Mutating a minibinder against retinoid-binding protein 7

Target, retinoid-binding protein 7: MTLRIDFATRKIAKMLKPQKVIEQNGDSFTIHTYSSLRNYSVTFKVGEEFDEDTKGLDNRKCKSLVTWDNDRLTCVQKGEKKNRGWIHWIEGDLLHLEMFCEGQVCKQTFQRA

Starting binder, 75 residues: EKKFKFKMIKLEGSLESVINYLHRYELNRDQEVELNFPDGDTIIISPVKEENGIKYVDVRVREGDSISTRRIKLQ

Structure prediction before any mutation:
């Protein structure tokens, strides 16, 4: 066990504290993430597969598909990596985001501002 | 049209998971990123490196006089 790993993760979390702005127009969404490092946006229509280029990884494109699974907005990112995607859902004033790829999971919790 | 605003209050995951998230969506792969914290600690994330077809970054953590480096394989 490396004592410094949990430390680095907590420090990054405190520094980034990103904000999300989600814009919805019918079945079309734009999700903006603003952070101290950079801003990021993705636009999609639920049910329609789209090309997604994940900067900073291996310069490979994914075929991404976002669908509703009950009240959860689920994205599957098909490409070279297995089990890659994310899930957004609302619980009261909280927005939950779970991002996964291969065997790794990153969980984020946002509060309505 | 609807617009919703949220602020992050919690981040959970291993350093590897967090670094891979950052590189998937946030970081420029060609430059070093230095994160300087109010308490004087620093975290330095290297540009993407590649050896034998494996891509990785080195994450250097400084806490006071302590320095540690961890190599993180990029997914």
């Amino acid at each position: 066990m490396t004592l410094r790993i949990d430390f680095a993760t907590r420090k990054i979390a405190k520094m980034l504290k990103p904000q999300k702005v989600i814009e919805q127009n019918g079945d079309s969404f734009t999700i903006h993430t603003y952070s101290s490092l950079r801003n990021y946006s993705v636009t999609f229509k639920v049910g329609e597969e789209f090309d997604e280029d994940t900067k900073g990884l291996d310069n490979r494109k994914c075929k991404s598909l976002v669908t509703w699974d009950n009240d959860r907005l689920t994205c599957v990112q098909k490409g070279e990596k297995k089990n890659r995607g994310w899930i957004h859902w609302i619980e009261g004033d909280l927005l939950h985001l779970e991002m996964f790829c291969e065997g790794q999971v990153c969980k984020q919790t946002f509060q309505r501002a | 049209e609807k617009k919703f605003k949220f602020k992050m209050i919690k981040l959970e995951g291993s350093l590897e998971s967090v670094i891979n998230y950052l590189h998937r969506y946030e970081l420029n792969r060609d430059q070093e990123v230095e994160l300087n914290f109010p308490d004087g600690d620093t975290i330095i994330i290297s540009p993407v490196k590649e050896e034998n077809g494996i891509k990785y970054v080195d994450v250097r953590v400084r806490e006071g006089d302590s320095i540690s480096t961890r190599r993180i394989k990029l997914q």

All structures and effects on binding described here came from a structure prediction model, and none was measured in a laboratory.

The first variant changed K to H at position 2 and N to I at position 36, and it ranked level with the starting design, which remained the baseline. Binder position 2, in the first strand, hydrogen bonded to target Q24 through its backbone, which histidine did equally well. In the second strand, N36 had only grazed target M15, and isoleucine found no lasting contact.

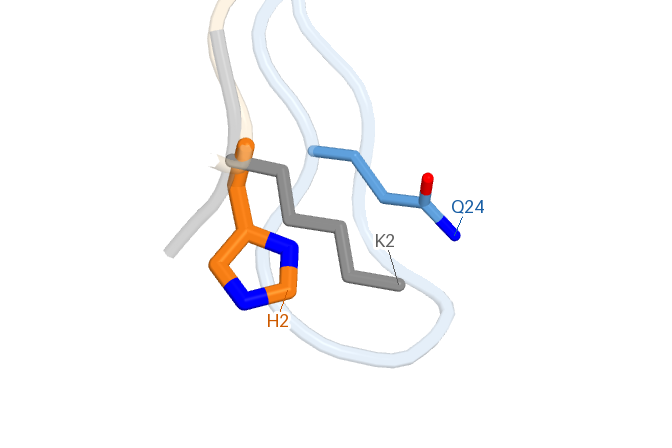
K to H at position 2 beside target Q24, with the old side chain in gray, the new one in orange and target residues in blue. Throughout, dashed lines are the polar contacts of just the one model drawn; some don't hold up in repeat predictions, and the text doesn't count them.

Changing F to R at position 6 together with S to K at position 68 was expected to hurt binding, and the pair was dropped. The variant could not be placed reliably on the target. Binder F6 had sat against target I90, L95, F110, Q111 and R112, whereas S68 had hardly reached target R4. Putting a charge into that largely hydrophobic site was the likelier cause, though neither mutation was tried alone.

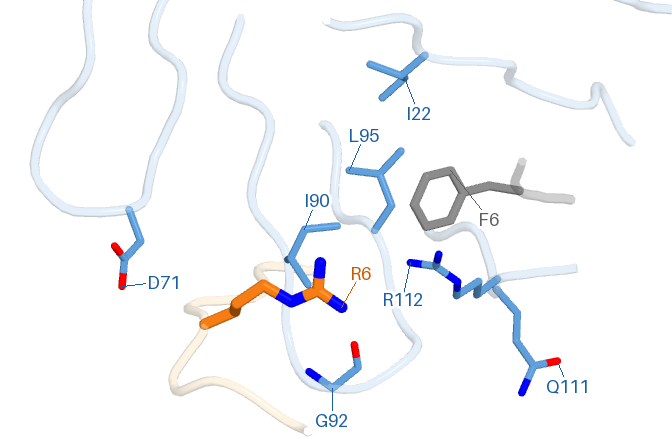
F to R at position 6, overlaid on the baseline's pose, near target I22, I90, L95, Q111 and R112.

With K to V at position 5 and S to A at position 17, the modelled interface improved, and this variant became the baseline. Valine, well suited to a strand, kept the backbone bond to target A113 and added side-chain contact with target Q19, V21 and A113. In the binder's first helix, alanine gave up serine's hydrogen bonds to target Q104 and V105 and rested against target C106. Either mutation, or both, could have supplied the gain.

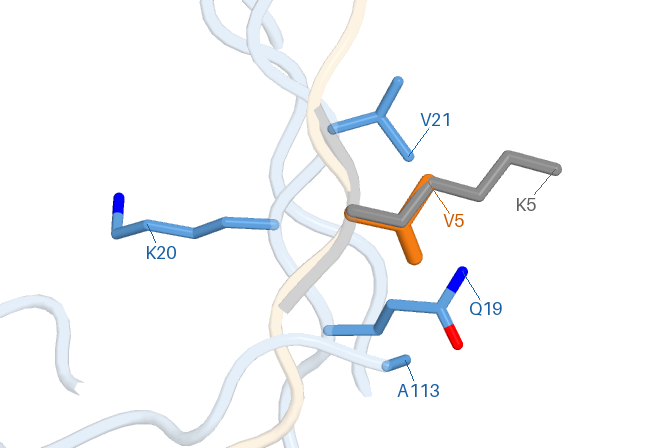
K to V at position 5, with target Q19, K20, V21 and A113.

L to E at position 11 underperformed in silico and was not kept. The leucine, in the first strand, had touched target T9, A13 and Q108. Glutamate lost T9, reached target C106 and hydrogen bonded to Q108, but that bond probably did not repay the cost of partly burying a charge.

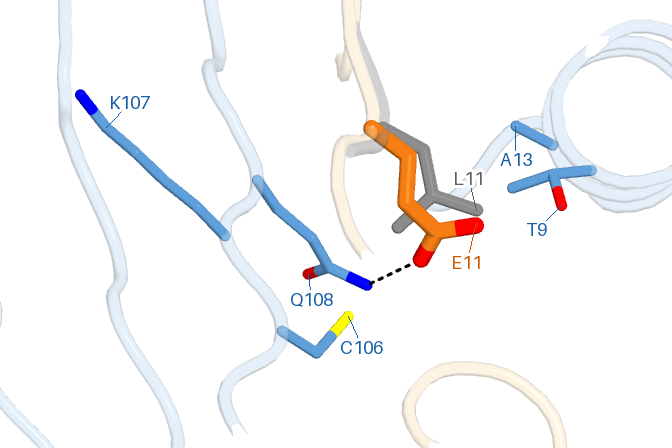
L to E at position 11, with target T9, A13, C106 and Q108.

Pairing L to M at position 11 with D to E at position 39 made no appreciable difference by the score, so the baseline stood. Methionine touched target A13, C106 and Q108, as glutamate had, which suggested that the charge had been the problem there. In a binder loop, E39 preserved the salt bridge that D39 had made with target K11.

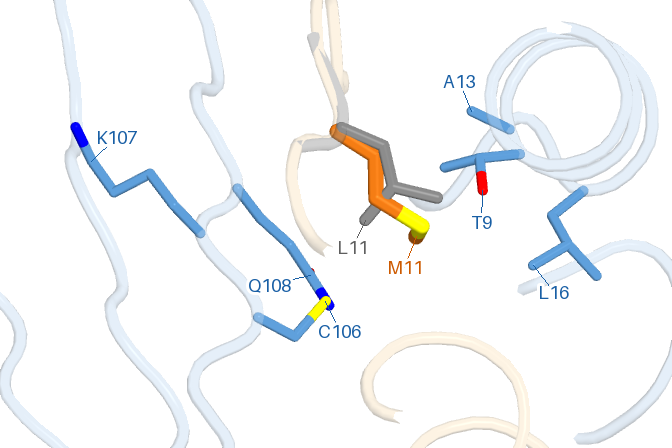
L to M at position 11, with target T9, A13, L16, C106 and Q108.

A variant with R to L at position 24 and Y to L at position 25 ranked lower and was set aside. In the first helix, binder R24 had lain against target R84, despite their like charges, and Y25 against target Y40 and M99. The leucines merely brushed target D58 and R38, respectively. Removing the charge clash evidently did not offset the lost contacts.

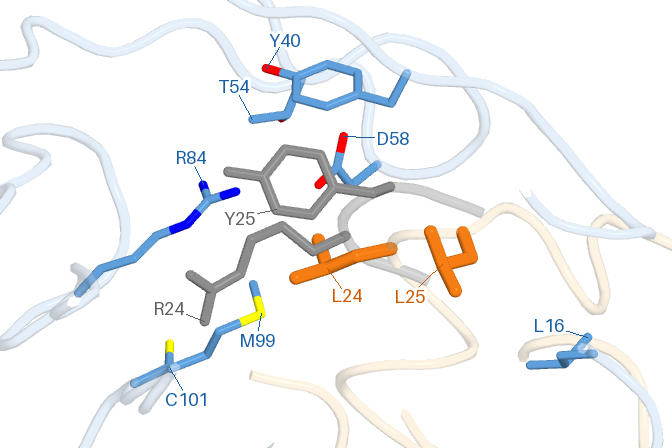
R to L at position 24 and Y to L at position 25, with target Y40, D58, R84 and M99.

A to L at position 17 was predicted to hurt binding badly, and alanine stayed. The alanine had sat against target C106, while the leucine variant had no dependable placement at all. Since serine and alanine had both been accommodated, this face of the helix probably lacked room for a larger side chain.

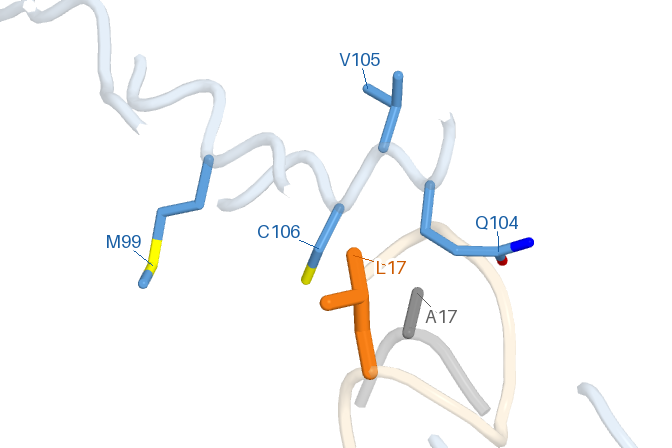
A to L at position 17, with target M99, Q104, V105 and C106.

The modelled interface deteriorated with Y to F at position 25, which was discarded. The ring left target Y40 and M99 and met target T33 instead. Only a hydroxyl had been removed, and in the starting design it could account for the hydrogen bond to target Q77, so it may have helped to position the ring.

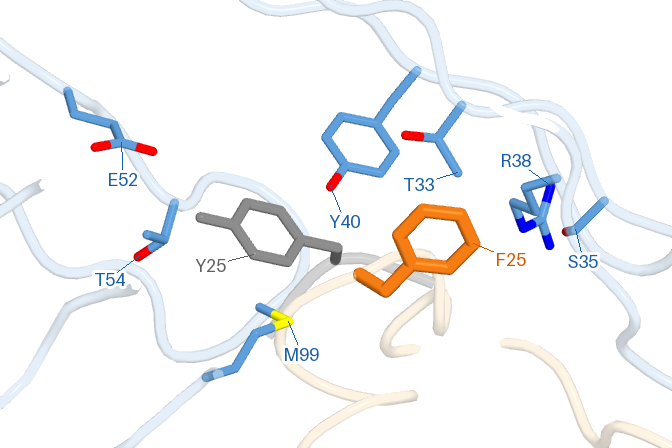
Y to F at position 25, with target T33, Y40, E52 and M99.

E to P at position 16 plus R to A at position 24 left the ranking essentially unchanged and was not adopted. Proline loosened the helix's contact with target Q104, and A24 made a backbone hydrogen bond to target R84. Arginine thus seemed dispensable, pointing to position 25 as the likelier source of the double-leucine variant's loss.

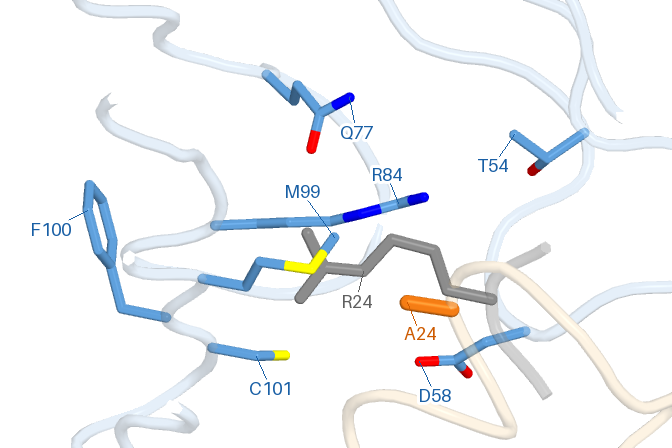
R to A at position 24, with target D58, Q77, R84 and M99.

E to S at position 63 performed on a par with the baseline and was not carried forward. The glutamate, in the binder's fifth strand, had formed a salt bridge with target R4 and touched target F7, while serine scarcely reached R4. That ion pair apparently added little, as is common for charges exposed to water.

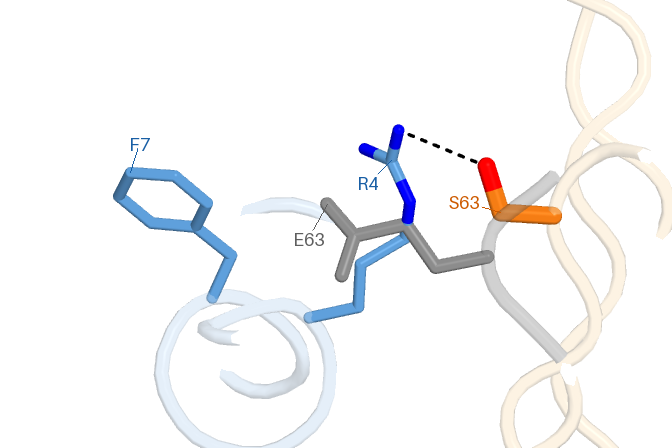
E to S at position 63, with target R4 and F7.

The variant with E to Q at position 26 outperformed the baseline in silico and replaced it. At the end of the first helix, glutamine kept the hydrogen bond to target S35 but lost contact with target L37. Nearby, binder H23 gained a backbone bond to target D58, and binder R29 reached target G56. A neutral amide may have been easier to enclose here than a carboxylate.

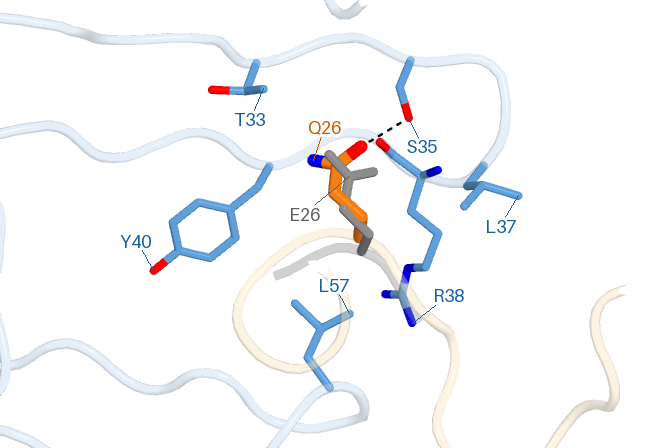
E to Q at position 26, with target S35, L37, R38 and Y40.

H to F at position 23 ranked much higher and became the new baseline. Phenylalanine retained the backbone bond to target D58 but lost histidine's side-chain contact with it. Elsewhere, binder Y25 gained a backbone bond to target R38, and binder L15 met target A8. The ring's own contacts did not explain so large a gain, although it may have helped to seat the helix.

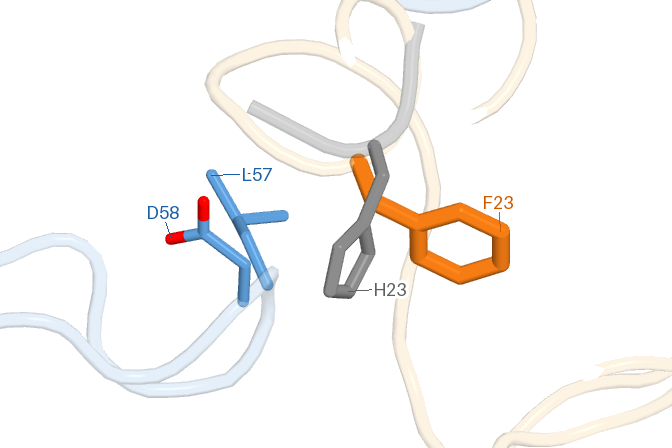
H to F at position 23, with target L57 and D58.

K to S at position 10 was inferior by the score, so lysine was retained. Serine kept the first strand's backbone bond to target T109 and even added another hydrogen bond to it. However, binder F6 lost target I22 and binder K7 lost target Q19, hinting that the strand had shifted. An extra hydrogen bond did not guarantee a better design.

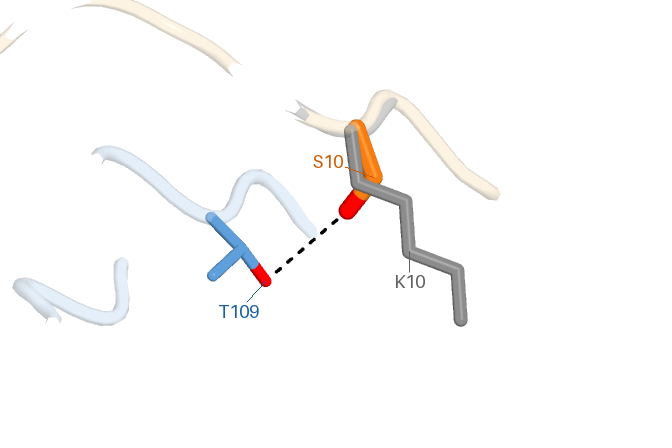
K to S at position 10, with target T109.

Combining L to H at position 22 with L to D at position 35 made the modelled interface deteriorate sharply, and both were rejected. Binder L22, in the first helix, had touched target L16, whereas histidine made only a backbone bond to target R38. In the second strand, aspartate stayed against target M15, a poor partner for a charge. Both mutations put polar groups where hydrophobic side chains had met, so either could have been responsible.

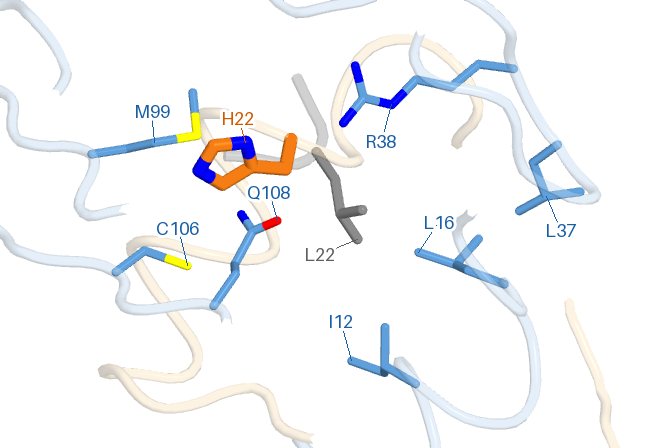
L to H at position 22, with target I12, L16, L37 and R38.

E to V at position 12 ranked far lower and was not kept. Valine preserved the first strand's backbone bond to target K107 but lost glutamate's contact with that lysine. At the strand's other end, binder E1 lost its backbone bond to target Q24. The missing negative charge beside K107 was one plausible cause, and valine's branched shape another.

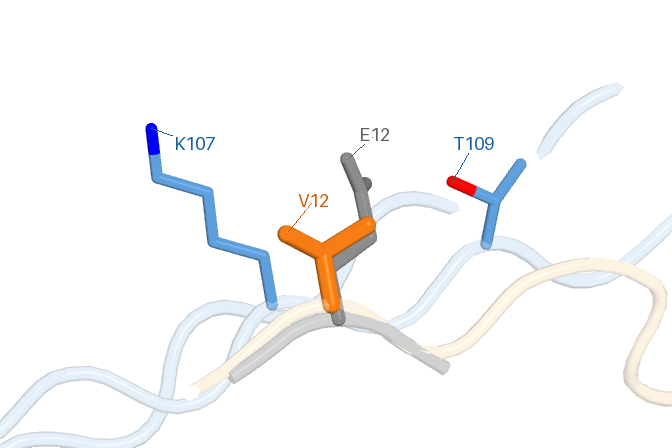
E to V at position 12, with target K107 and T109.

With R to W at position 29, the design underperformed heavily in silico, and arginine stayed. From the loop after the first helix, R29 had lain along target G56, L57 and N59, hydrogen bonding to the backbones of G56 and L57. Tryptophan kept L57 and touched target D58 but lost G56 and N59. A slender, flexible side chain seemed to suit this target loop better than a rigid ring.

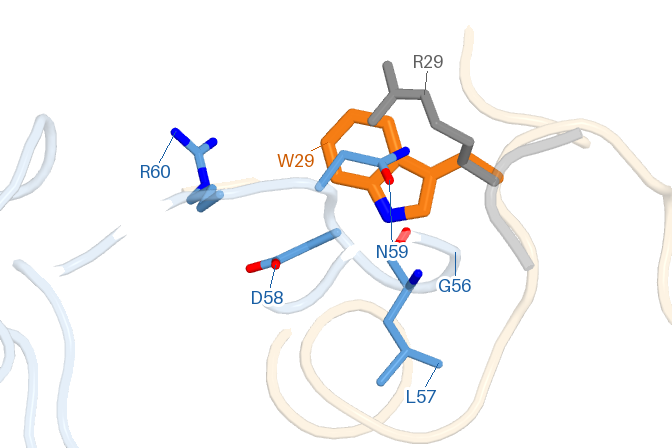
R to W at position 29, with target G56, L57, D58 and N59.

Y to L at position 25, now on its own, was far inferior by the score and was discarded. In this baseline, the tyrosine touched target Y40 and M99, hydrogen bonded to target E52 and Q77, and made a backbone bond to target R38. Leucine kept only Y40. Taken with the phenylalanine result, this suggested that the site needed tyrosine's hydroxyl as well as its reach.

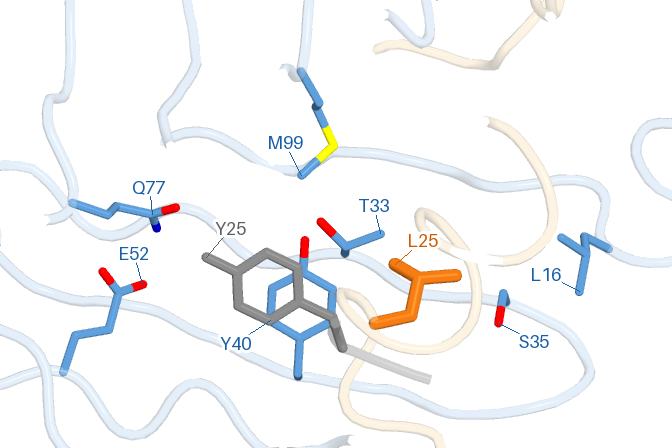
Y to L at position 25, with target Y40, E52, Q77 and M99.

E to D at position 12 was expected neither to help nor to hurt, and the baseline was unchanged. Like valine, aspartate held the backbone bond to target K107 without the side-chain contact. That contact therefore seemed unimportant, and aspartate's charge or polarity probably explained why it fared better than valine.

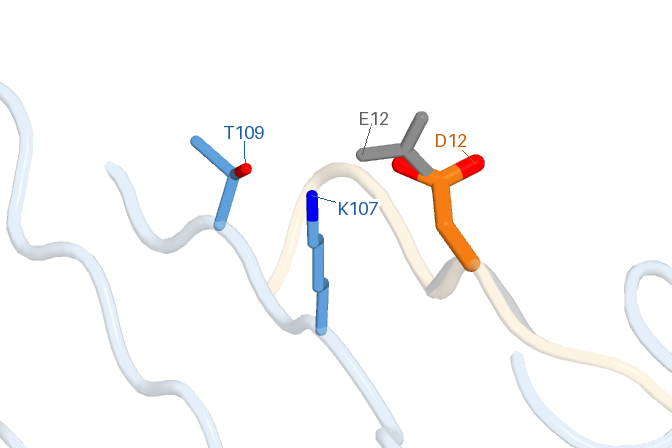
E to D at position 12, with target K107 and T109.

The best design overall carried K to V at position 5, S to A at position 17, H to F at position 23 and E to Q at position 26. It ranked far higher than the start, and its interface was predicted with confidence.

Final binder: EKKFVFKMIKLEGSLEAVINYLFRYQLNRDQEVELNFPDGDTIIISPVKEENGIKYVDVRVREGDSISTRRIKLQ

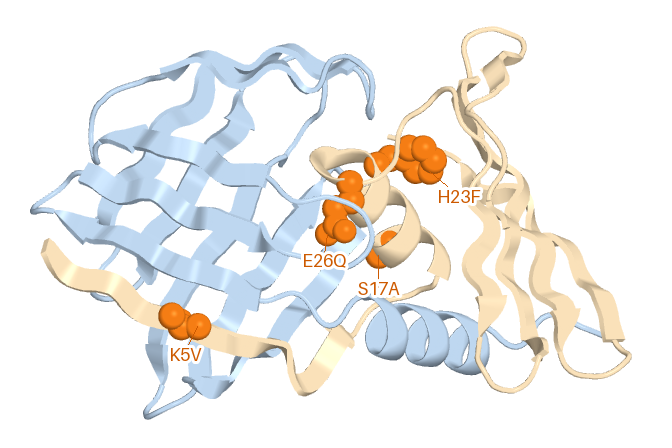
The final complex, with the target in pale blue, the binder in pale orange and side chains that differ from the start as orange spheres.

The predictions favored a binder whose first strand paired by backbone hydrogen bonds with target P18 to Q24 and K107 to A113. Along that strand, they supported phenylalanine at position 6 against target L95 and F110, leucine or methionine at 11, lysine over serine at 10, and an acidic residue at 12 beside target K107. Valine at 5 also fitted, though it was never tested alone.

In and after the binder's first helix, they favored a small residue at 17, phenylalanine at 23, tyrosine at 25 to reach target E52 and Q77, glutamine at 26 and arginine at 29. The leucines at 22 and 35, facing target L16 and M15, appeared worth keeping, while positions 2, 16, 24, 36, 39 and 63 tolerated the substitutions seen in the neutral variants. The changes to avoid, by these predictions, were charges on hydrophobic patches, bulk at 17, valine at 12, tryptophan at 29 and loss of the tyrosine at 25.